Client: How does this starting minibinder sit on its target, an ESX-1 secretion-associated protein from Mycobacteriaceae?

Target: MSDNLGAGAPFRVDYTELKKFAQEHDLNAEELTQWAAGDPDFPERYLATHGKVNFGTYLKIREFMASKQIAGTAFAEHNLQTSTALRAAVTATKATEEANAAAITATKMV

Starting design: MSSSREQLKEKKLFDETEEAGKKILKALEDGTLTPKEAIKILEKKAEKIEKKSPFSALFYRTLKEGWEDENN

Modelled complex:
Amino acid sequence: MSDNLGAGAPFRVDYTELKKFAQEHDLNAEELTQWAAGDPDFPERYLATHGKVNFGTYLKIREFMASKQIAGTAFAEHNLQTSTALRAAVTATKATEEANAAAITATKMV
Amino acid sequence: MSSSREQLKEKKLFDETEEAGKKILKALEDGTLTPKEAIKILEKKAEKIEKKSPFSALFYRTLKEGWEDENN
Repeated sequence: MSDNLGAGAPFRVDYTELKKFAQEHDLNAEELTQWAAGDPDFPERYLATHGKVNFGTYLKIREFMASKQIAGTAFAEHNLQTSTALRAAVTATKATEEANAAAITATKMV
Repeated sequence: MSSSREQLKEKKLFDETEEAGKKILKALEDGTLTPKEAIKILEKKAEKIEKKSPFSALFYRTLKEGWEDENN
């Protein structure tokens, strides 16, 4: 069953594009991690805009920041998992192509 | 599920949302906005982004709710 994908192959794995997508996910993970860490001054600045009557809301904003940290960390982890999967796909595809090239060389003749 | 492009879009929406919240806080501190004006802006932003990013809409509404609790 030799592949005839060369004659109108519907798609071809481009190592450069997969590596580029993996790098983009790494960069997203870095930004989401920093965003998840947040700005610890934000609740204090919120409280300062409306004085002491906002103490209940100040506590709610602190809880939102904790939820934001959890959500941002989860998104960052999902980006890193995607990056890892894309890099693994590159490695597996290269191994397959190297095996195919070796098989072609081994059928050499005259 | 090519969610990688969806995640990039979600990340960008998160960045825009955080910046908007910080700008509103600074405008309230500077007196450029009144709390009543900030409440209207936050609800408009929440409505506009809700279908794209429910998380961002929740953030805007959390900020808005606190200033609504000041007995308007």

Consultant: All structures and outcomes here are computed, not measured. The binder uses its first and third helices. In helix 1, Phe14 rests on target Trp35, while Lys11, Glu18 and Lys22 form salt bridges. In helix 3, Phe55, Leu58 and Phe59 gather around target Phe64, and Glu70 reaches the target loop at Val53 and Asn54.

Client: What happens with p.Glu18Leu, p.Lys22Tyr, p.Leu58Phe and p.Gly66Tyr?

Consultant: This mutant underperforms the start in silico. It has no reliable pose, but the changes remove the charges that paired with target Lys68 and Asp39, and binder Tyr66 may crowd a spot where glycine fitted.

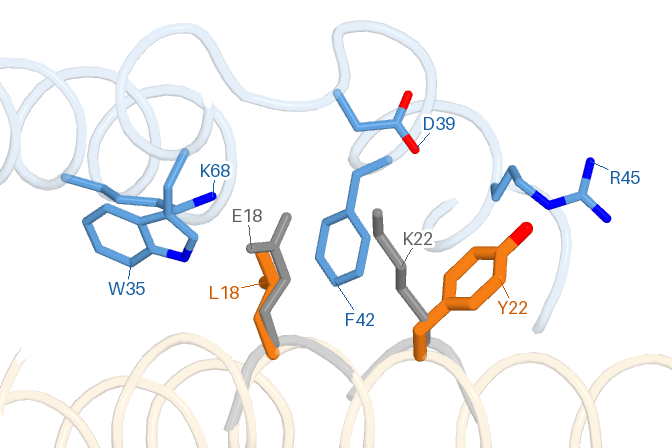
Changes p.Lys22Tyr and p.Glu18Leu overlaid on the earlier pose near target Asp39 and Lys68, with old side chains gray, new ones orange and target residues blue. Throughout, dashed lines are the polar contacts of just the one model drawn; a bond that most other predictions lack is treated as absent in the text.

Client: And p.Leu8Met with p.Glu70Asp?

Consultant: Predicted affinity rises, making this the running best. In helix 1, Met8 keeps leucine's contact with target Asn28 and adds Glu31 and Leu32. The shorter Asp70 trades hydrogen bonds to target His50 and Asn54 for ones to the Gly56 and Thr57 backbone and the Thr57 side chain. Either change could be responsible.

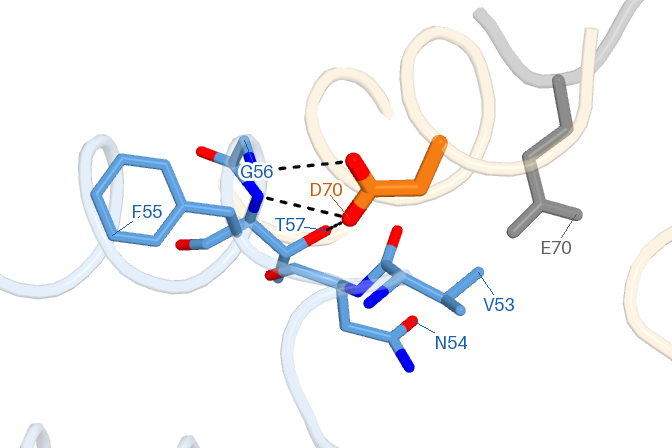
Change p.Glu70Asp near target Gly56 and Thr57, with the old binder overlaid on the new pose.

Client: What about p.Ser4Leu and p.Phe14Val?

Consultant: The pair underperforms in silico. Leu4 touches target His25 and Asn28 but gives up serine's hydrogen bonds. Val14 retains target Trp35, yet seems too small to reach Phe64 and Lys68 as phenylalanine does.

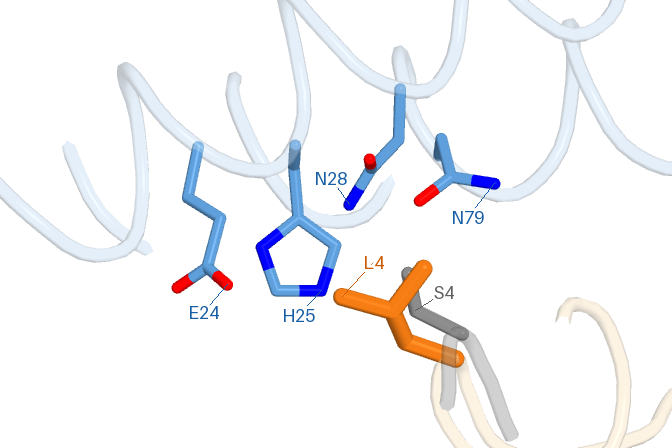
Change p.Ser4Leu beside target His25, Asn28 and Asn79.

Client: How do p.Glu18Val and p.Phe55Leu fare?

Consultant: Predicted affinity is essentially unchanged, so neither is kept. Val18 loses the salt bridge to target Lys68, while Leu55 holds target Phe64 and Lys68 and adds Trp35. The effects may be small or may cancel.

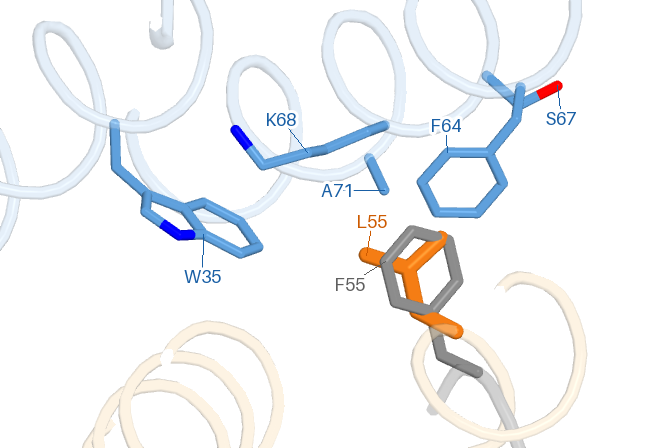
Change p.Phe55Leu among target Trp35, Phe64 and Lys68.

Client: And p.Met8Asn with p.Phe14Met?

Consultant: Predicted affinity falls. Polar Asn8 loses methionine's packing along the target helix, and Met14 keeps target Trp35 and Phe64 but not Lys68. Thinner nonpolar packing is a plausible cause.

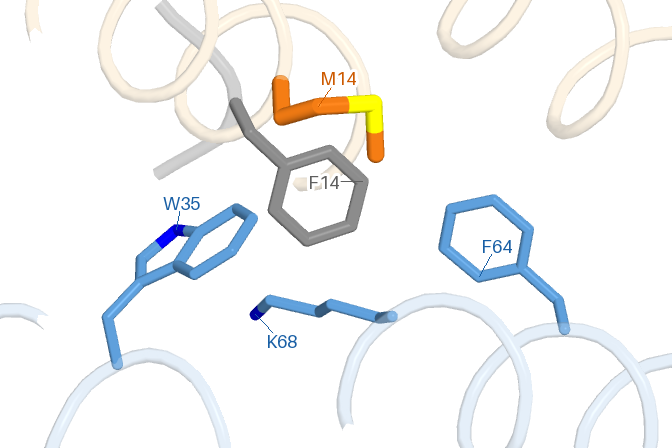
Change p.Phe14Met beside target Trp35, Phe64 and Lys68.

Client: What do p.Lys11Tyr and p.Asp70Glu do?

Consultant: They underperform badly in silico, leaving the pose uncertain. Binder Lys11 lay along target Leu32 and Trp35 while pairing with Glu31, a charge match tyrosine cannot supply. Glutamate may also be too long for aspartate's hydrogen bonds.

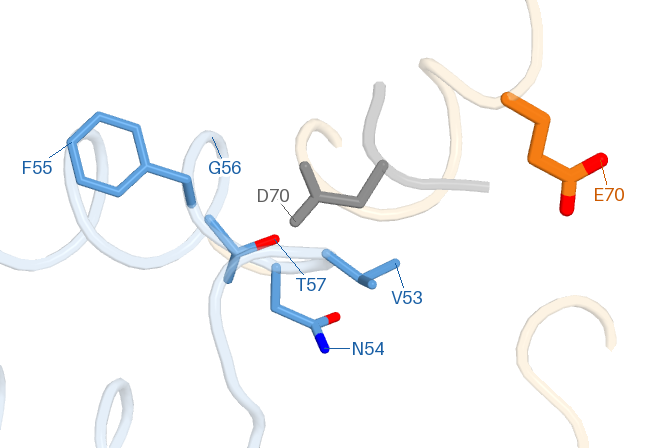
Change p.Asp70Glu overlaid on the earlier pose near target Gly56 and Thr57.

Client: Suppose the changes are p.Ser4Gly, p.Phe55Leu, p.Leu58Lys and p.Thr62Ser?

Consultant: That mutant outperforms the running best in silico and replaces it. Leu55 adds target Trp35 and Ala71, and the long Lys58 keeps target Phe64 while reaching Ser67. Gly4 and Ser62 now only graze the target, and binder Glu18 loses its salt bridge. No single change can be credited.

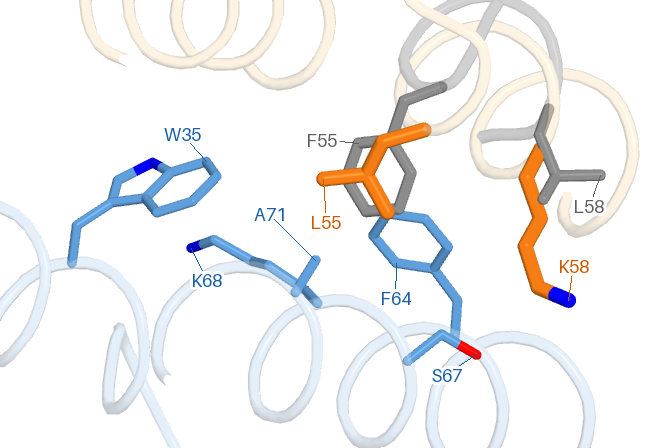
Changes p.Phe55Leu and p.Leu58Lys near target Trp35, Phe64, Ser67 and Ala71.

Client: And p.Gln7Met, p.Phe14Met, p.Lys58Thr and p.Phe59Met?

Consultant: They roughly tie in silico and are not carried forward. Met7 loses hydrogen bonds to target His78 and Asn79, Met14 trades target Phe64 and Lys68 for Ala71, Thr58 disengages, and Met59 stays on target Phe64. A restored salt bridge from binder Glu18 may compensate.

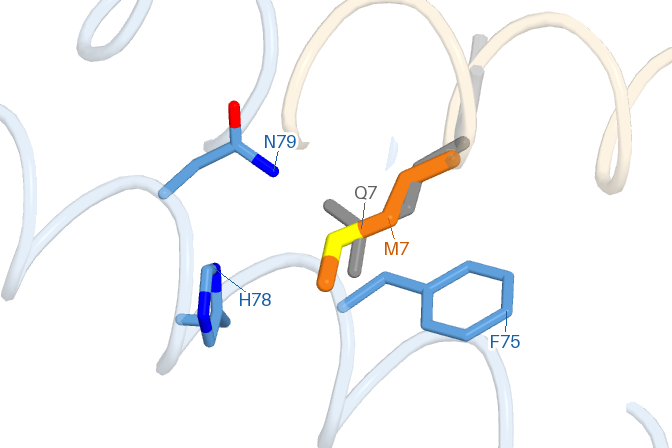
Change p.Gln7Met beside target Phe75, His78 and Asn79.

Client: What about p.Lys11Gln, p.Glu18Asn, p.Phe59Leu and p.Asp70Ala?

Consultant: Predicted affinity falls steeply. With no dependable pose, I can only infer why: Gln11 cannot form the salt bridge to target Glu31, and Ala70 has no carboxylate for target Gly56 and Thr57.

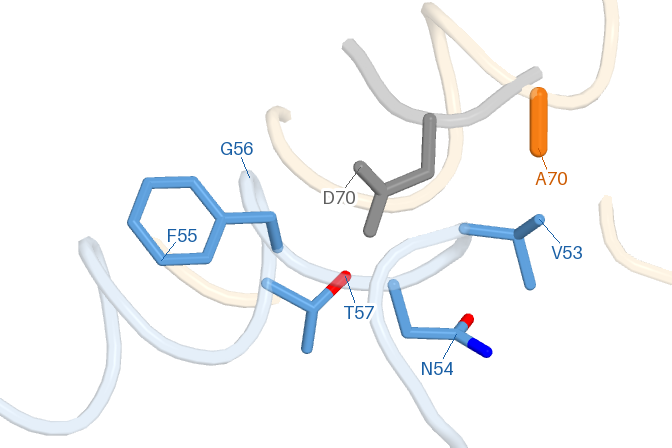
Change p.Asp70Ala overlaid on the earlier pose near target Gly56 and Thr57.

Client: How about p.Glu65Asp with p.Asp70Val?

Consultant: This underperforms by a wide margin in silico. In helix 3, the shorter Asp65 still touches target Lys60 but loses the salt bridge. Val70 leans on target Val53 without any of aspartate's hydrogen bonds.

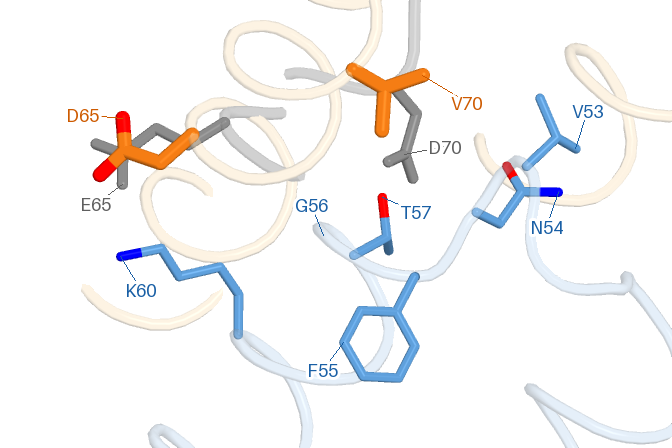
Changes p.Asp70Val and p.Glu65Asp near target Val53, Thr57 and Lys60.

Client: And p.Gln7Ser, p.Phe14Trp, p.Asp15Ile and p.Asp70Ser?

Consultant: There is a large fall in predicted affinity, and no trustworthy placement. Binder Gln7, Asp15 and Asp70 all made hydrogen bonds, Asp15 to target Trp35. These may be lost, and tryptophan may be too bulky.

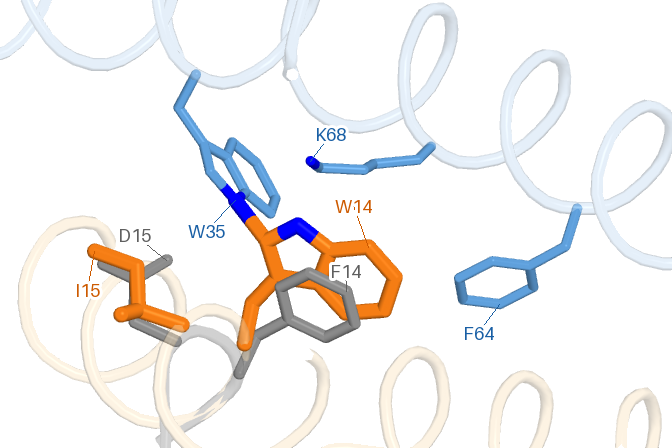
Changes p.Phe14Trp and p.Asp15Ile near target Trp35, Phe64 and Lys68.

Client: What comes of p.Gly21Val and p.Phe59Tyr?

Consultant: Predicted affinity rises, and both are kept. Their own contacts do not explain it: position 21 still has no lasting target contact, and Tyr59 meets target Phe64 as phenylalanine did. Among shifts elsewhere, binder Leu25 moves from target Tyr46 to Phe42, and binder Trp67 gains a hydrogen bond to that tyrosine.

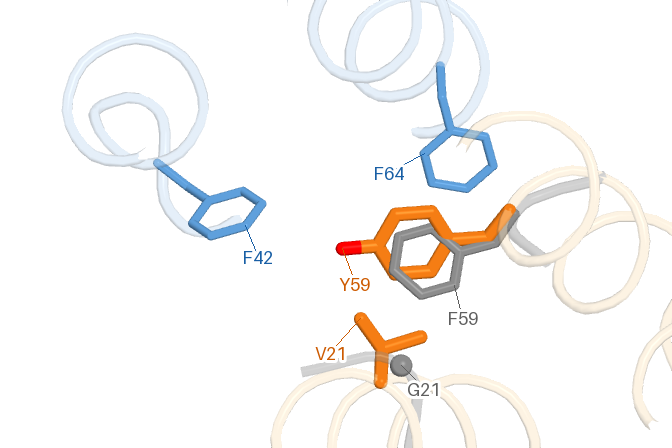
Changes p.Phe59Tyr and p.Gly21Val with target Phe42 and Phe64.

Client: And p.Lys11Phe with p.Glu18Trp?

Consultant: In silico, the mutant underperforms severely. Its pose is unresolved, but Phe11 cannot match the charge of target Glu31, and Trp18 adds bulk where glutamate only brushed target Lys68.

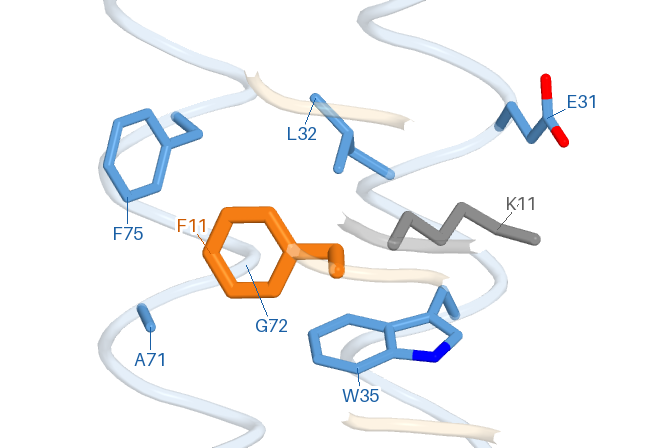
Change p.Lys11Phe near target Glu31, Leu32 and Trp35.

Client: What about p.Arg5Lys and p.Ser62Asn?

Consultant: Predicted affinity falls. Lys5 keeps the charge but loses arginine's salt bridge to target Glu24, perhaps through shorter reach. Asn62 gains packing and a hydrogen bond to the target Lys60 backbone, so new contacts do not guarantee improvement.

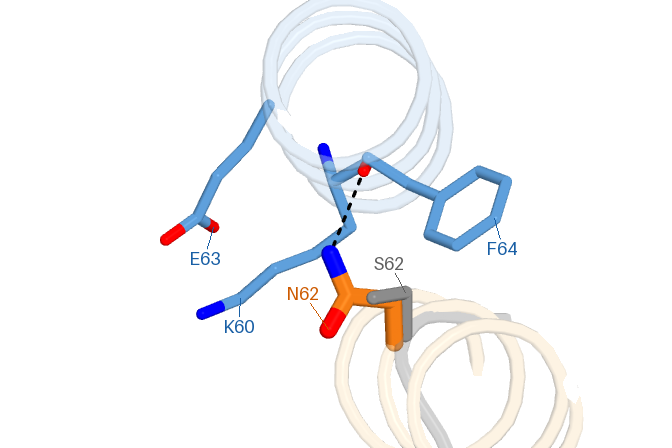
Change p.Ser62Asn beside target Lys60, Glu63 and Phe64.

Client: How do p.Gln7His and p.Trp67Val compare?

Consultant: Predicted affinity holds about level, and the running best stands. His7 preserves the hydrogen bond to target Asn79 and adds packing against His78. Val67 loses the bond to target Tyr46 but keeps the backbone bond to Thr57, which needs no large ring.

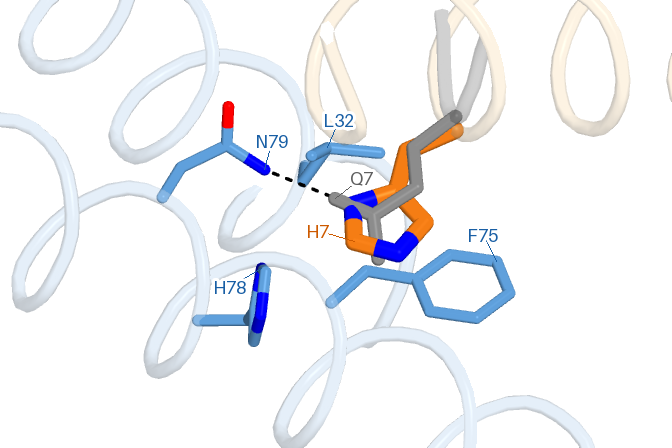
Change p.Gln7His near target Phe75, His78 and Asn79.

Client: And p.Glu10Asp, p.Phe14Tyr, p.Lys58Arg and p.Asp70Tyr?

Consultant: Together they underperform heavily in silico, and the pose shifts. Asp10 and Tyr14 settle against target Phe75, while Arg58 pairs with target Glu63. Binder positions 14 and 58 both leave target Phe64, and Tyr70 loses aspartate's hydrogen bonds, which probably outweighs the gains.

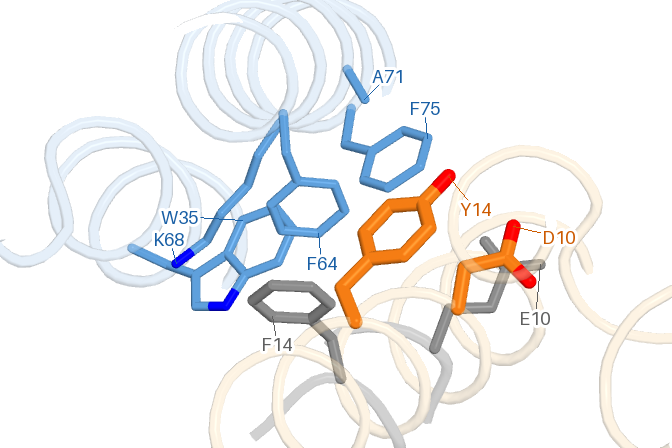
Changes p.Phe14Tyr and p.Glu10Asp near target Trp35, Phe64 and Phe75.

Client: What happens with p.Asp15Leu and p.Asp70Pro?

Consultant: Predicted affinity falls. The Leu15 side chain cannot accept a hydrogen bond from target Trp35, and Pro70 loses hold of target Gly56 and Thr57. Proline may also disturb helix 3, where Trp67 loses its hydrogen bonds.

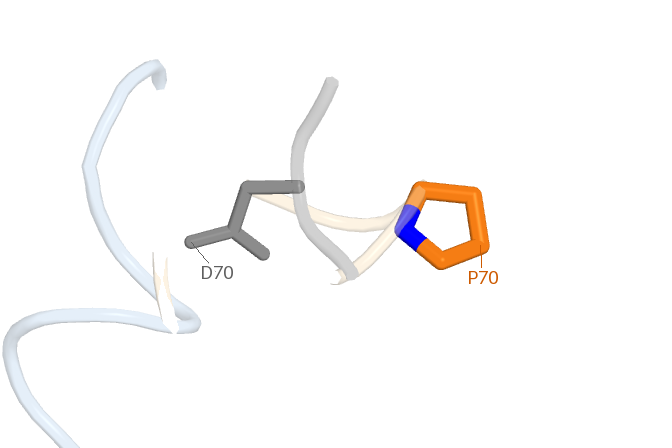
Change p.Asp70Pro, with the old binder overlaid on the new pose.

Client: Which design is best overall?

Consultant: The one carrying p.Ser4Gly, p.Leu8Met, p.Gly21Val, p.Phe55Leu, p.Leu58Lys, p.Phe59Tyr, p.Thr62Ser and p.Glu70Asp. It far outperforms the start in silico, with a confidently modelled interface.

Its sequence: MSSGREQMKEKKLFDETEEAVKKILKALEDGTLTPKEAIKILEKKAEKIEKKSPLSAKYYRSLKEGWEDDNN

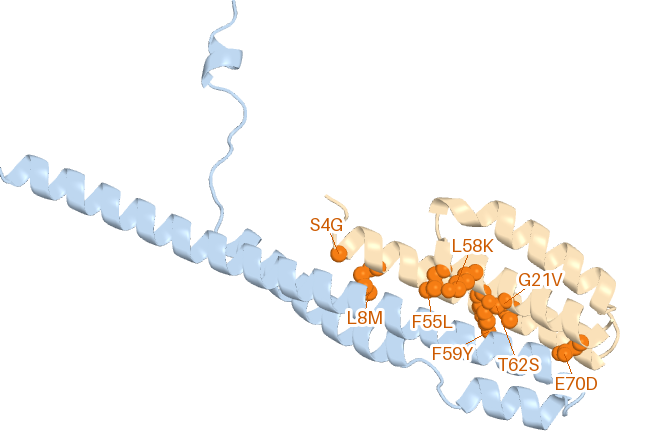
The whole final complex, with the target pale blue, the binder pale orange and side chains that differ from the start as orange spheres.

Client: So what does this target want from a binder?

Consultant: Since changes came in groups, these preferences are inferences. On binder helix 1, the predictions favor Arg5 and Lys11 opposite target Glu24 and Glu31, a long nonpolar side chain at 8, and Phe14 spanning target Trp35 and Phe64, with Asp15 hydrogen bonding to that tryptophan.

On helix 3, they favor Leu55, Lys58 and Tyr59 presenting nonpolar surface to target Phe64, Glu65 reaching target Lys60, and the short carboxylate of Asp70 at target Gly56 and Thr57. Binder positions 7 and 67 appear more tolerant. Above all, the predictions favor avoiding uncharged replacements for Lys11 and leaving Asp70 in place: every mutant replacing either underperforms in silico.